# Fitting a helical minibinder to a Paenibacillus DUF4375 protein

The site on this DUF4375 domain-containing protein from Paenibacillus mixes aromatic and aliphatic side chains with charged ones. The chemical problem was to cover its nonpolar surface without burying charges that had no partner.

Target sequence: MLITWHHHDSALLDLNDNQLVQACFQPLIEAFKELRVANGDEAAFYEELTSGQQALFMFRVYFDHAIVSREELYWWSAYFYAQPRKWTALKQGIEYFDAKDTLRILTNIESLLTTKAYPRHLDSFTMTMKDLEQDSSLMTAFDDFYAEFQQSVASAIRHAAQHIRSNQNEFVQATSN

Starting binder, 71 residues: MSEDLSDEEEVEEYIEEMKEARKKFKKKMKKKLRKELKKELPELGIELSPEELEDYIDIAIQPLKPYYALF

Co-folded model of the target and the binder:
């Protein structure tokens, strides 16, 4: 269900890119957290979102963790990669917002994880944030990925905001109903 | 009016916000785990010094730290 943002008119026009993305994301993540506390059906929640909200949800749930550190980028990428549907949904969300630099970085991460035969099932998933300390080639790769990822964030947020402004019916419900 | 933030400043604010959220979550989880251990350990006949208790808490939350970050 789309949570409406009351129109005091043109509040969207007053928000910068990051504020707009956050304003559209906040109701989604709040509803999701309530669902988890209630042990609700997370797949059904996701399926009931609009295509735009699905993209925004995947974008922010990944970025909010991955941006924290090189180790978080590594671990969360491997964790989503171990869930093929979730990894696919992430890439689709990045494509939805036309965040080309971010998609390139995710594709390069995917290639590395595939080459190293990383798990595609949570049952086999044993990765930790300490893995980088124990594999210098992996650490070097994620140093580079993280630097690129940090540089891509502003553009990704800008593209998401531009898309939201152009497709408001996917993210904000009109109050007349 | 929130103009004048450069792209770099917006990213830095976003990064700091995420780091602070993770710090607050970790603190909350440690507090909850400490409370449960103080209640459960005496029932098992186990006594830990304050230092031993903190060491145990730090070890016990390590394996699931990333899972806690889902807020």
């Amino acid at each position: 269900m789309l949570i409406t943002w009351h129109h005091h008119d043109s509040a969207l026009l007053d928000l910068n890119d990051n504020q707009l993305v956050q304003a559209c994301f906040q109701p989604l993540i709040e509803a999701f957290k309530e669902l988890r506390v209630a042990n609700g059906d997370e797949a059904a929640f996701y399926e009931e979102l609009t295509s735009g909200q699905q993209a925004l949800f995947m974008f922010r749930v990944y970025f909010d963790h991955a941006i924290v550190s090189r180790e978080e980028l590594y671990w969360w990428s491997a964790y989503f990669y171990a869930q093929p549907r979730k990894w696919t949904a992430l890439k689709q969300g990045i494509e939805y917002f036309d965040a080309k630099d971010t998609l390139r970085i995710l594709t390069n991460i995917e290639s590395l994880l595939t080459t190293k035969a990383y798990p595609r099932h949570l049952d086999s998933f044993t990765m930790t944030m300490k893995d980088l300390e124990q594999d210098s080639s992996l650490m070097t790769a994620f140093d580079d990925f993280y630097a690129e990822f940090q540089q891509s964030v502003a553009s990704a947020i800008r593209h998401a905001a531009q898309h939201i402004r152009s497709n408001q019916n996917e993210f904000v419900q009109a109050t007349s109903n | 009016m929130s103009e004048d933030l450069s792209d770099e400043e917006e990213v830095e604010e976003y990064i700091e916000e995420m780091k602070e959220a993770r710090k607050k979550f970790k603190k909350k989880m440690k507090k909850k785990l400490r409370k449960e251990l103080k209640k459960e350990l005496p029932e098992l006949g186990i006594e830990l010094s304050p230092e031993e208790l903190e060491d145990y808490i730090d070890i016990a939350i390590q394996p699931l730290k990333p899972y806690y970050a889902l807020f």

Every structure and outcome here came from computation, and none from an assay.

At the start, the binder's first helix lay against target Asp64, Ile67, Val68 and Val153, while its second helix and tail reached Arg36, Trp75 and Trp76. Each step was compared with the reference, the best design up to that point.

## Step 1: Asp7Pro + Glu10Val + Ile15Leu

With these substitutions installed, the binder was predicted to be inferior. No reliable pose emerged. Binder Asp7 had formed a salt bridge with target Arg158, Glu10 had grazed Asn16 and Asn18, and Ile15 had rested on Ile67. Proline removes the charge and can disturb a helix, but its effect could not be separated from the others.

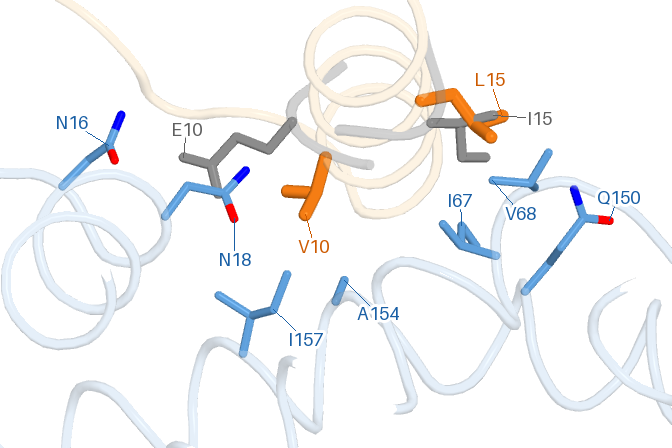
Glu10Val and Ile15Leu near target Asn16, Asn18 and Ile67, with old side chains gray, new ones orange and target residues blue. Only one of the repeated predictions is pictured each time, with dashes for its possible hydrogen bonds; the description keeps to bonds found in a majority of the models.

## Step 2: Pro66Ala

Pro66Ala was computed to bind more tightly and became the reference. In the binder's second helix, proline had touched target Trp75, whereas alanine touched both Trp75 and Tyr79. Binder Lys65 also gained a salt bridge to target Glu72. Restoring a backbone NH may have let the helix settle against the aromatic patch.

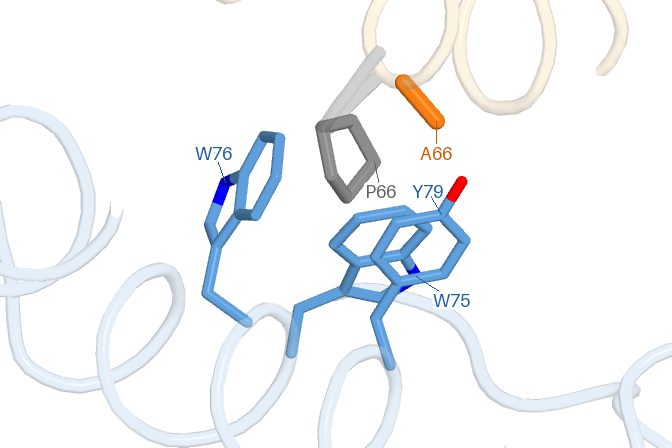
Pro66Ala with target Trp75, Trp76 and Tyr79, the old binder overlaid on the new pose.

## Step 3: Glu10Gln

Variant Glu10Gln behaved as an improved binder in the model and was kept. Glutamine retained the contact with target Asn16 and added hydrogen bonds to the backbone of Asp17 and Asn18. An amide can donate hydrogen bonds that a carboxylate cannot, and its neutrality probably suited the nearby acid.

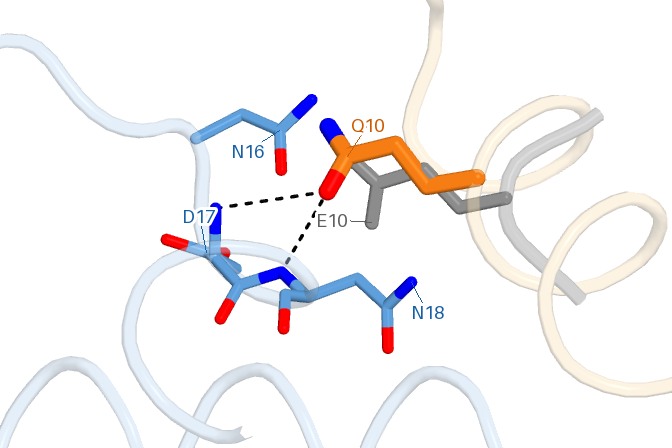
Glu10Gln beside target Asn16, Asp17 and Asn18.

## Step 4: Gln62Val + Ala66Tyr + Leu70Trp

This variant was likely looser than the reference, by prediction. Binder Gln62 had hydrogen-bonded to target Glu72 and touched Trp75 and Met129; valine made no lasting contact. Of the target residues that binder Ala66 had reached (Arg36, Trp75, Trp76 and Tyr79), tyrosine kept only Trp75. Binder Trp70 found target Phe32, Arg36 and Lys86, apparently without making up the losses.

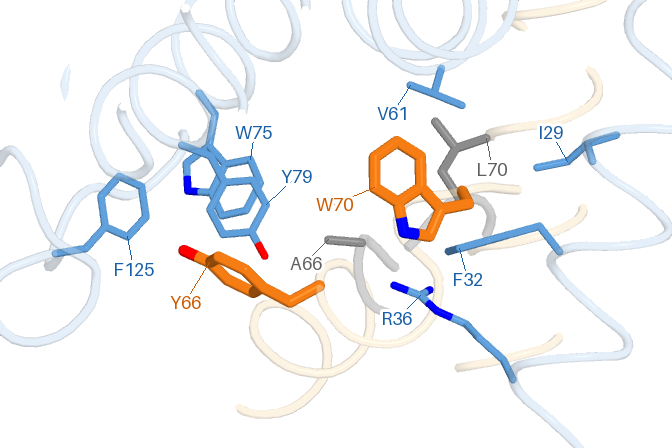
Leu70Trp and Ala66Tyr near target Phe32, Arg36, Trp75 and Tyr79.

## Step 5: Tyr14Met

With Tyr14Met installed, the predicted binder was far inferior. From the first helix, tyrosine had hydrogen-bonded to the side chain and backbone of target Asp64 while lying against Ile67, Val153 and Ile157. Methionine touched only Asn18 and Ile157, and binder Asp7 lost its salt bridge. The site seemed to need the ring, its hydroxyl or both.

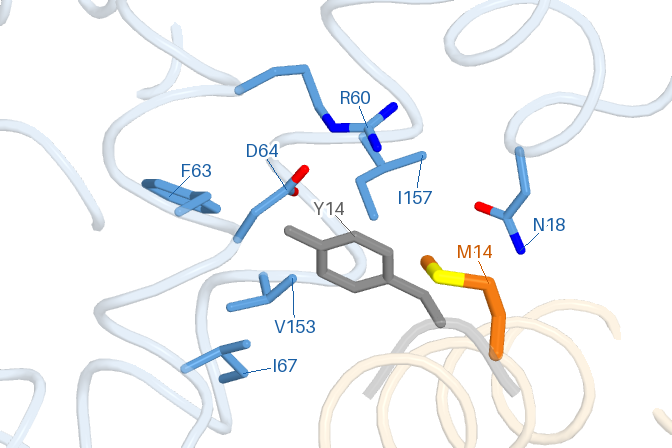
Tyr14Met among target Asn18, Asp64, Ile67, Val153 and Ile157.

## Step 6: Ala66Gly + Tyr67Ile + Leu70Gly

This combination was expected to bind much more loosely. Binder positions 66 and 67 both lost their backbone hydrogen bonds to target Arg36, and position 66 left the aromatic patch. Gly70 only brushed Arg36. Glycine and β-branched isoleucine may have weakened the end of the helix, though neither was tested alone.

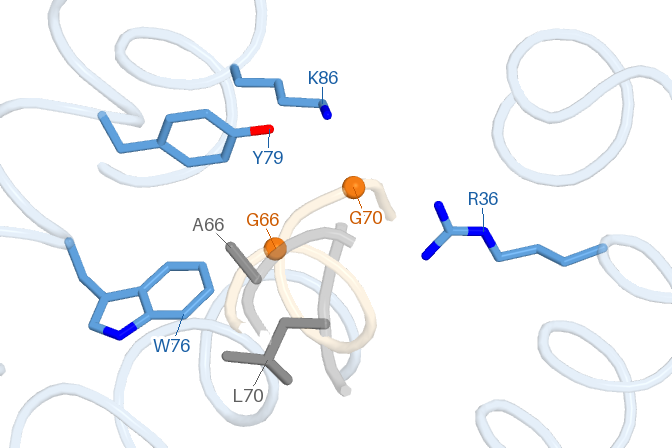
Leu70Gly and Ala66Gly near target Arg36, Trp76 and Tyr79, the old binder overlaid on the new pose.

## Step 7: Ala66Leu

Variant Ala66Leu was modelled as a compromised binder. Leucine merely grazed target Tyr79, giving up alanine's contacts with Trp75, Trp76 and Arg36. Together with the tyrosine and glycine variants, this suggested that a small, helix-favoring side chain fitted best here.

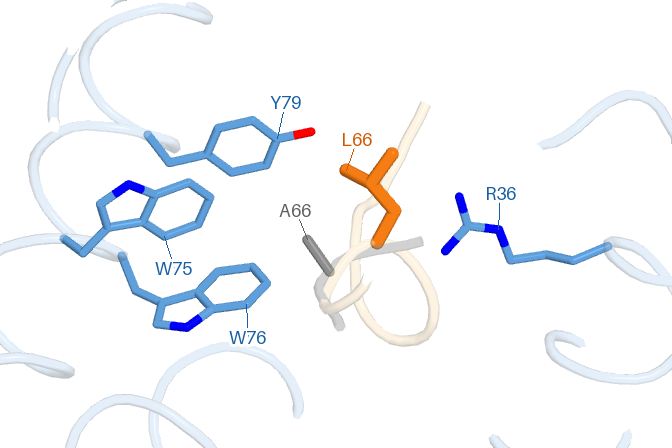
Ala66Leu facing target Arg36, Trp75, Trp76 and Tyr79.

## Step 8: Tyr14Arg + Lys19Glu + Pro63Ser

The prediction put this variant far below the reference, with no dependable pose. Binder Lys19 had lain on target Val68, and Pro63 had skimmed Trp75. Given step 5, replacing Tyr14 was a plausible cause, but the other substitutions could have contributed.

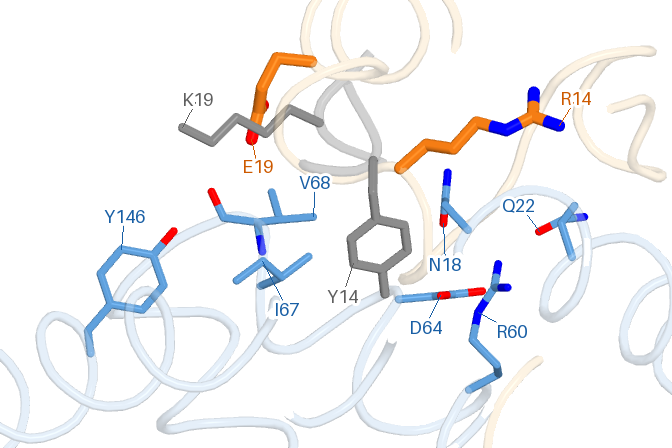
Tyr14Arg and Lys19Glu near target Asp64, Ile67 and Val68, the variant overlaid on the earlier pose.

## Step 9: Ser2Ile + Ile15Phe + Tyr68Phe

With these three installed, the computed binder was much poorer and could not be placed with confidence. Of the replaced binder residues, only Ile15 had made steady contact, with target Ile67. Phenylalanine may have fitted that spot badly, but the contacts did not settle the cause.

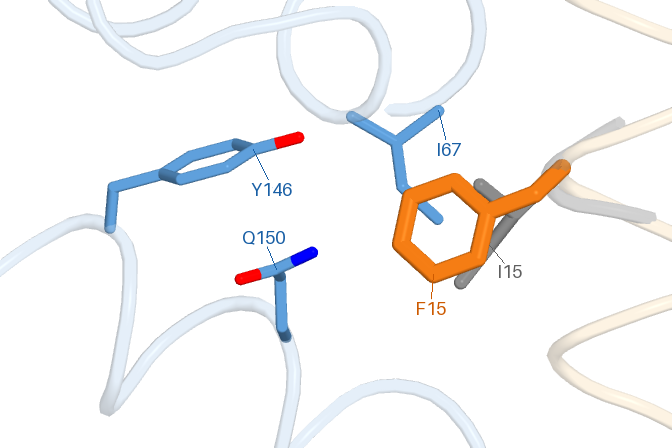
Ile15Phe near target Ile67, Tyr146 and Gln150.

## Step 10: Tyr14Ser + Arg22Leu + Phe71His

Predicted binding was far looser here, and the pose was unresolved. The variant removed binder Tyr14, the salt bridge from Arg22 to target Asp64, and the terminal phenyl ring that had nestled among target Phe32, Arg36, Val61 and Phe80. No single loss could be blamed.

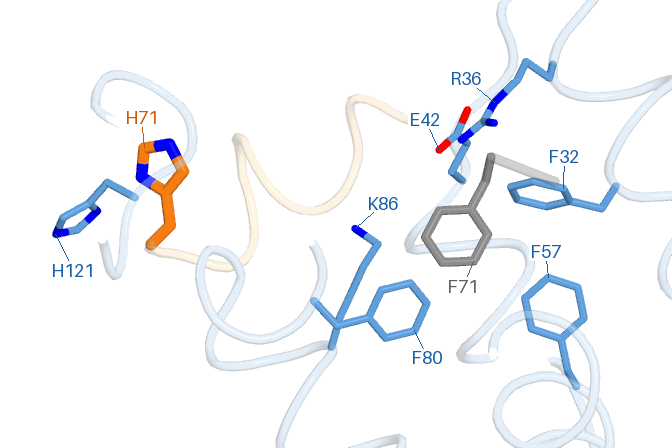
Phe71His near target Phe32, Arg36 and Phe80, the variant overlaid on the earlier pose.

## Step 11: Arg22Met

Variant Arg22Met was computed to be about equivalent to the reference, which stayed unchanged. Methionine gave up arginine's salt bridge to target Asp64 and hydrogen bond to His65, touching Val68 and Glu72 instead. A positive charge at this first-helix position therefore looked dispensable.

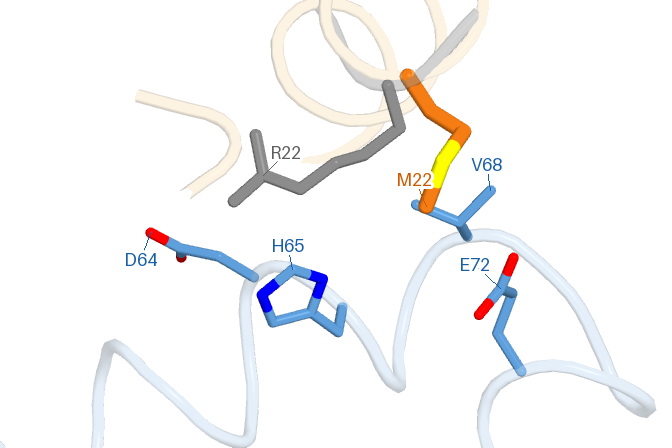
Arg22Met beside target Asp64, His65, Val68 and Glu72.

## Step 12: Glu3Lys + Gln62Asn + Leu70Gly

This variant was likely tighter in the model and became the reference. Near the binder's N-terminus, Lys3 reached target Asp14, where glutamate had made no steady contact; the charge reversal plausibly suited that acid. Binder Asn62 preserved glutamine's contacts, and Gly70 gained a backbone hydrogen bond to target Arg36. Binder Arg22 shifted from target Asp64 toward Glu72. The credit belonged to the set.

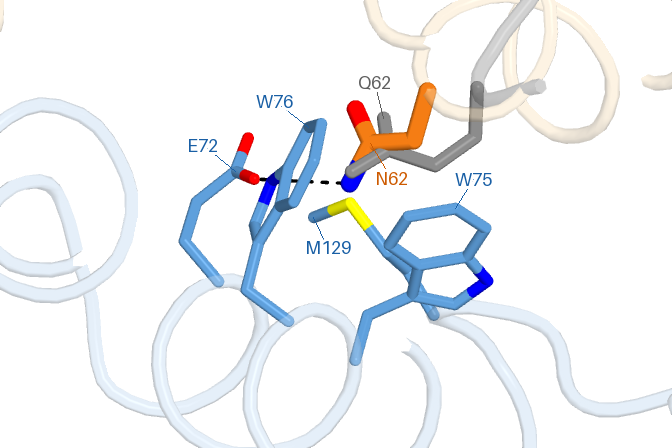
Gln62Asn with target Glu72, Trp75, Trp76 and Met129.

## Step 13: Lys26Thr + Asp58Gln + Tyr67Trp

With this set installed, the binder was predicted to be weaker. Two previously uninvolved binder positions made contact: Thr26 faintly with target Glu72, and Gln58 with Lys130. Binder Trp67 kept the backbone hydrogen bond to target Arg36. Farther away, binder Ser2 and Asp7 lost their bonds to target Asn16 and Arg158, which the local changes did not readily explain.

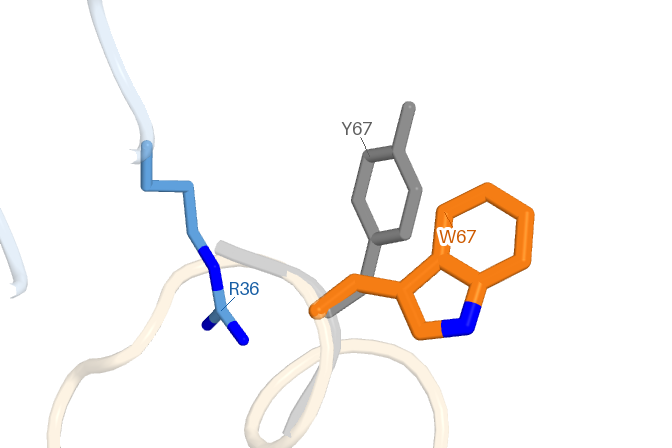
Tyr67Trp next to target Arg36.

## Step 14: Arg22Ser

Arg22Ser was expected to bind more tightly and was carried forward. Serine still touched target Val68 but gave up arginine's salt bridge to Glu72, which binder Lys65 took over. Since methionine had brought no gain in an earlier background, small size may have mattered more than removal of the charge.

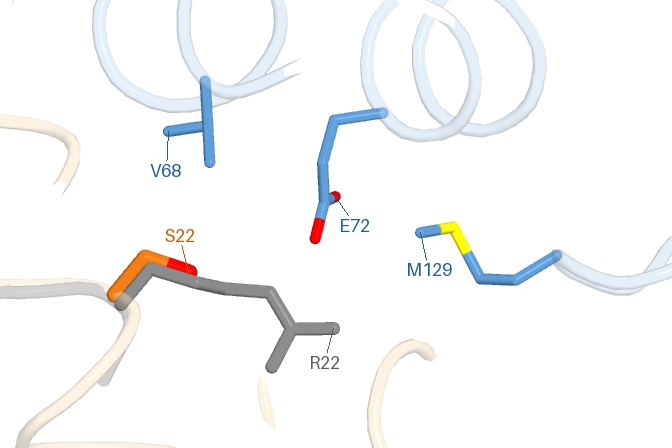
Arg22Ser near target Val68, Glu72 and Met129.

## Step 15: Val11Ala + Pro63Phe + Tyr67Trp

This variant behaved as an improved binder in the prediction and was adopted. Binder Ala11 retained valine's contacts with target Val153 and Ala154. Where binder Pro63 had touched only target Trp75, phenylalanine also reached Tyr79 and Phe125, a reasonable aromatic match. Binder Trp67 now lay against target Arg36, although positions 66 and 70 lost their hydrogen bonds to it. Tyr67Trp had also appeared in the weaker step 13 variant, so its own contribution remained unknown.

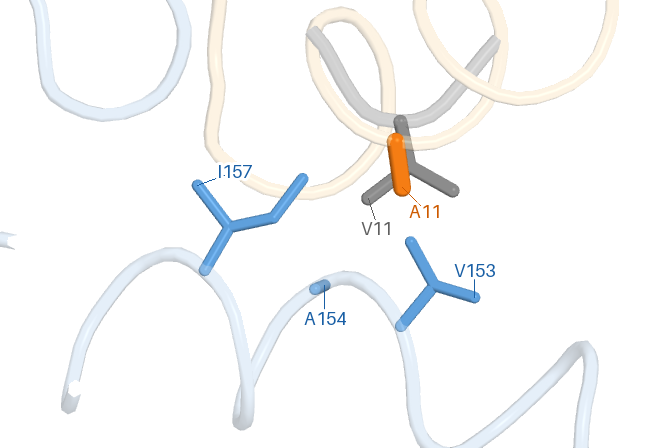
Val11Ala against target Val153, Ala154 and Ile157.

## The resulting design

Step 15 gave the best design overall, predicted to bind far better than the start and with a confidently modelled interface. It carried Glu3Lys + Glu10Gln + Val11Ala + Arg22Ser + Gln62Asn + Pro63Phe + Pro66Ala + Tyr67Trp + Leu70Gly.

Final binder: MSKDLSDEEQAEEYIEEMKEASKKFKKKMKKKLRKELKKELPELGIELSPEELEDYIDIAINFLKAWYAGF

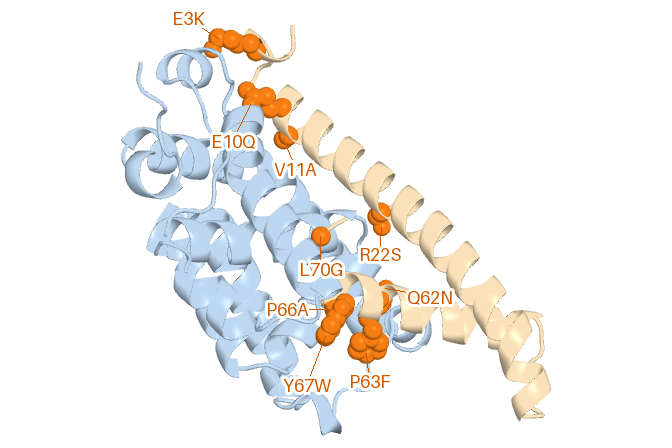
The final complex, with the target pale blue, the binder pale orange and side chains that differ from the start as orange spheres.

## What this target wants from a binder

On the binder's first helix, the predictions favored Tyr14, bonded to target Asp64 and enclosed by Ile67, Val153 and Ile157. They also favored a neutral amide at binder position 10 and a small residue at 22. Ile15 and Met18 supplied nonpolar cover for target Ile67 but were never varied alone.

On the second helix, they favored alanine at 66, facing the target's aromatic patch. Aromatics at binder 63 and 67 and asparagine at 62 were supported only in combination. Binder Asp7, Asp55 and Lys65 provided charged partners for target Arg158, Lys130 and Glu72.

The predictions argued against replacing binder Tyr14, and against proline or bulky side chains at 66.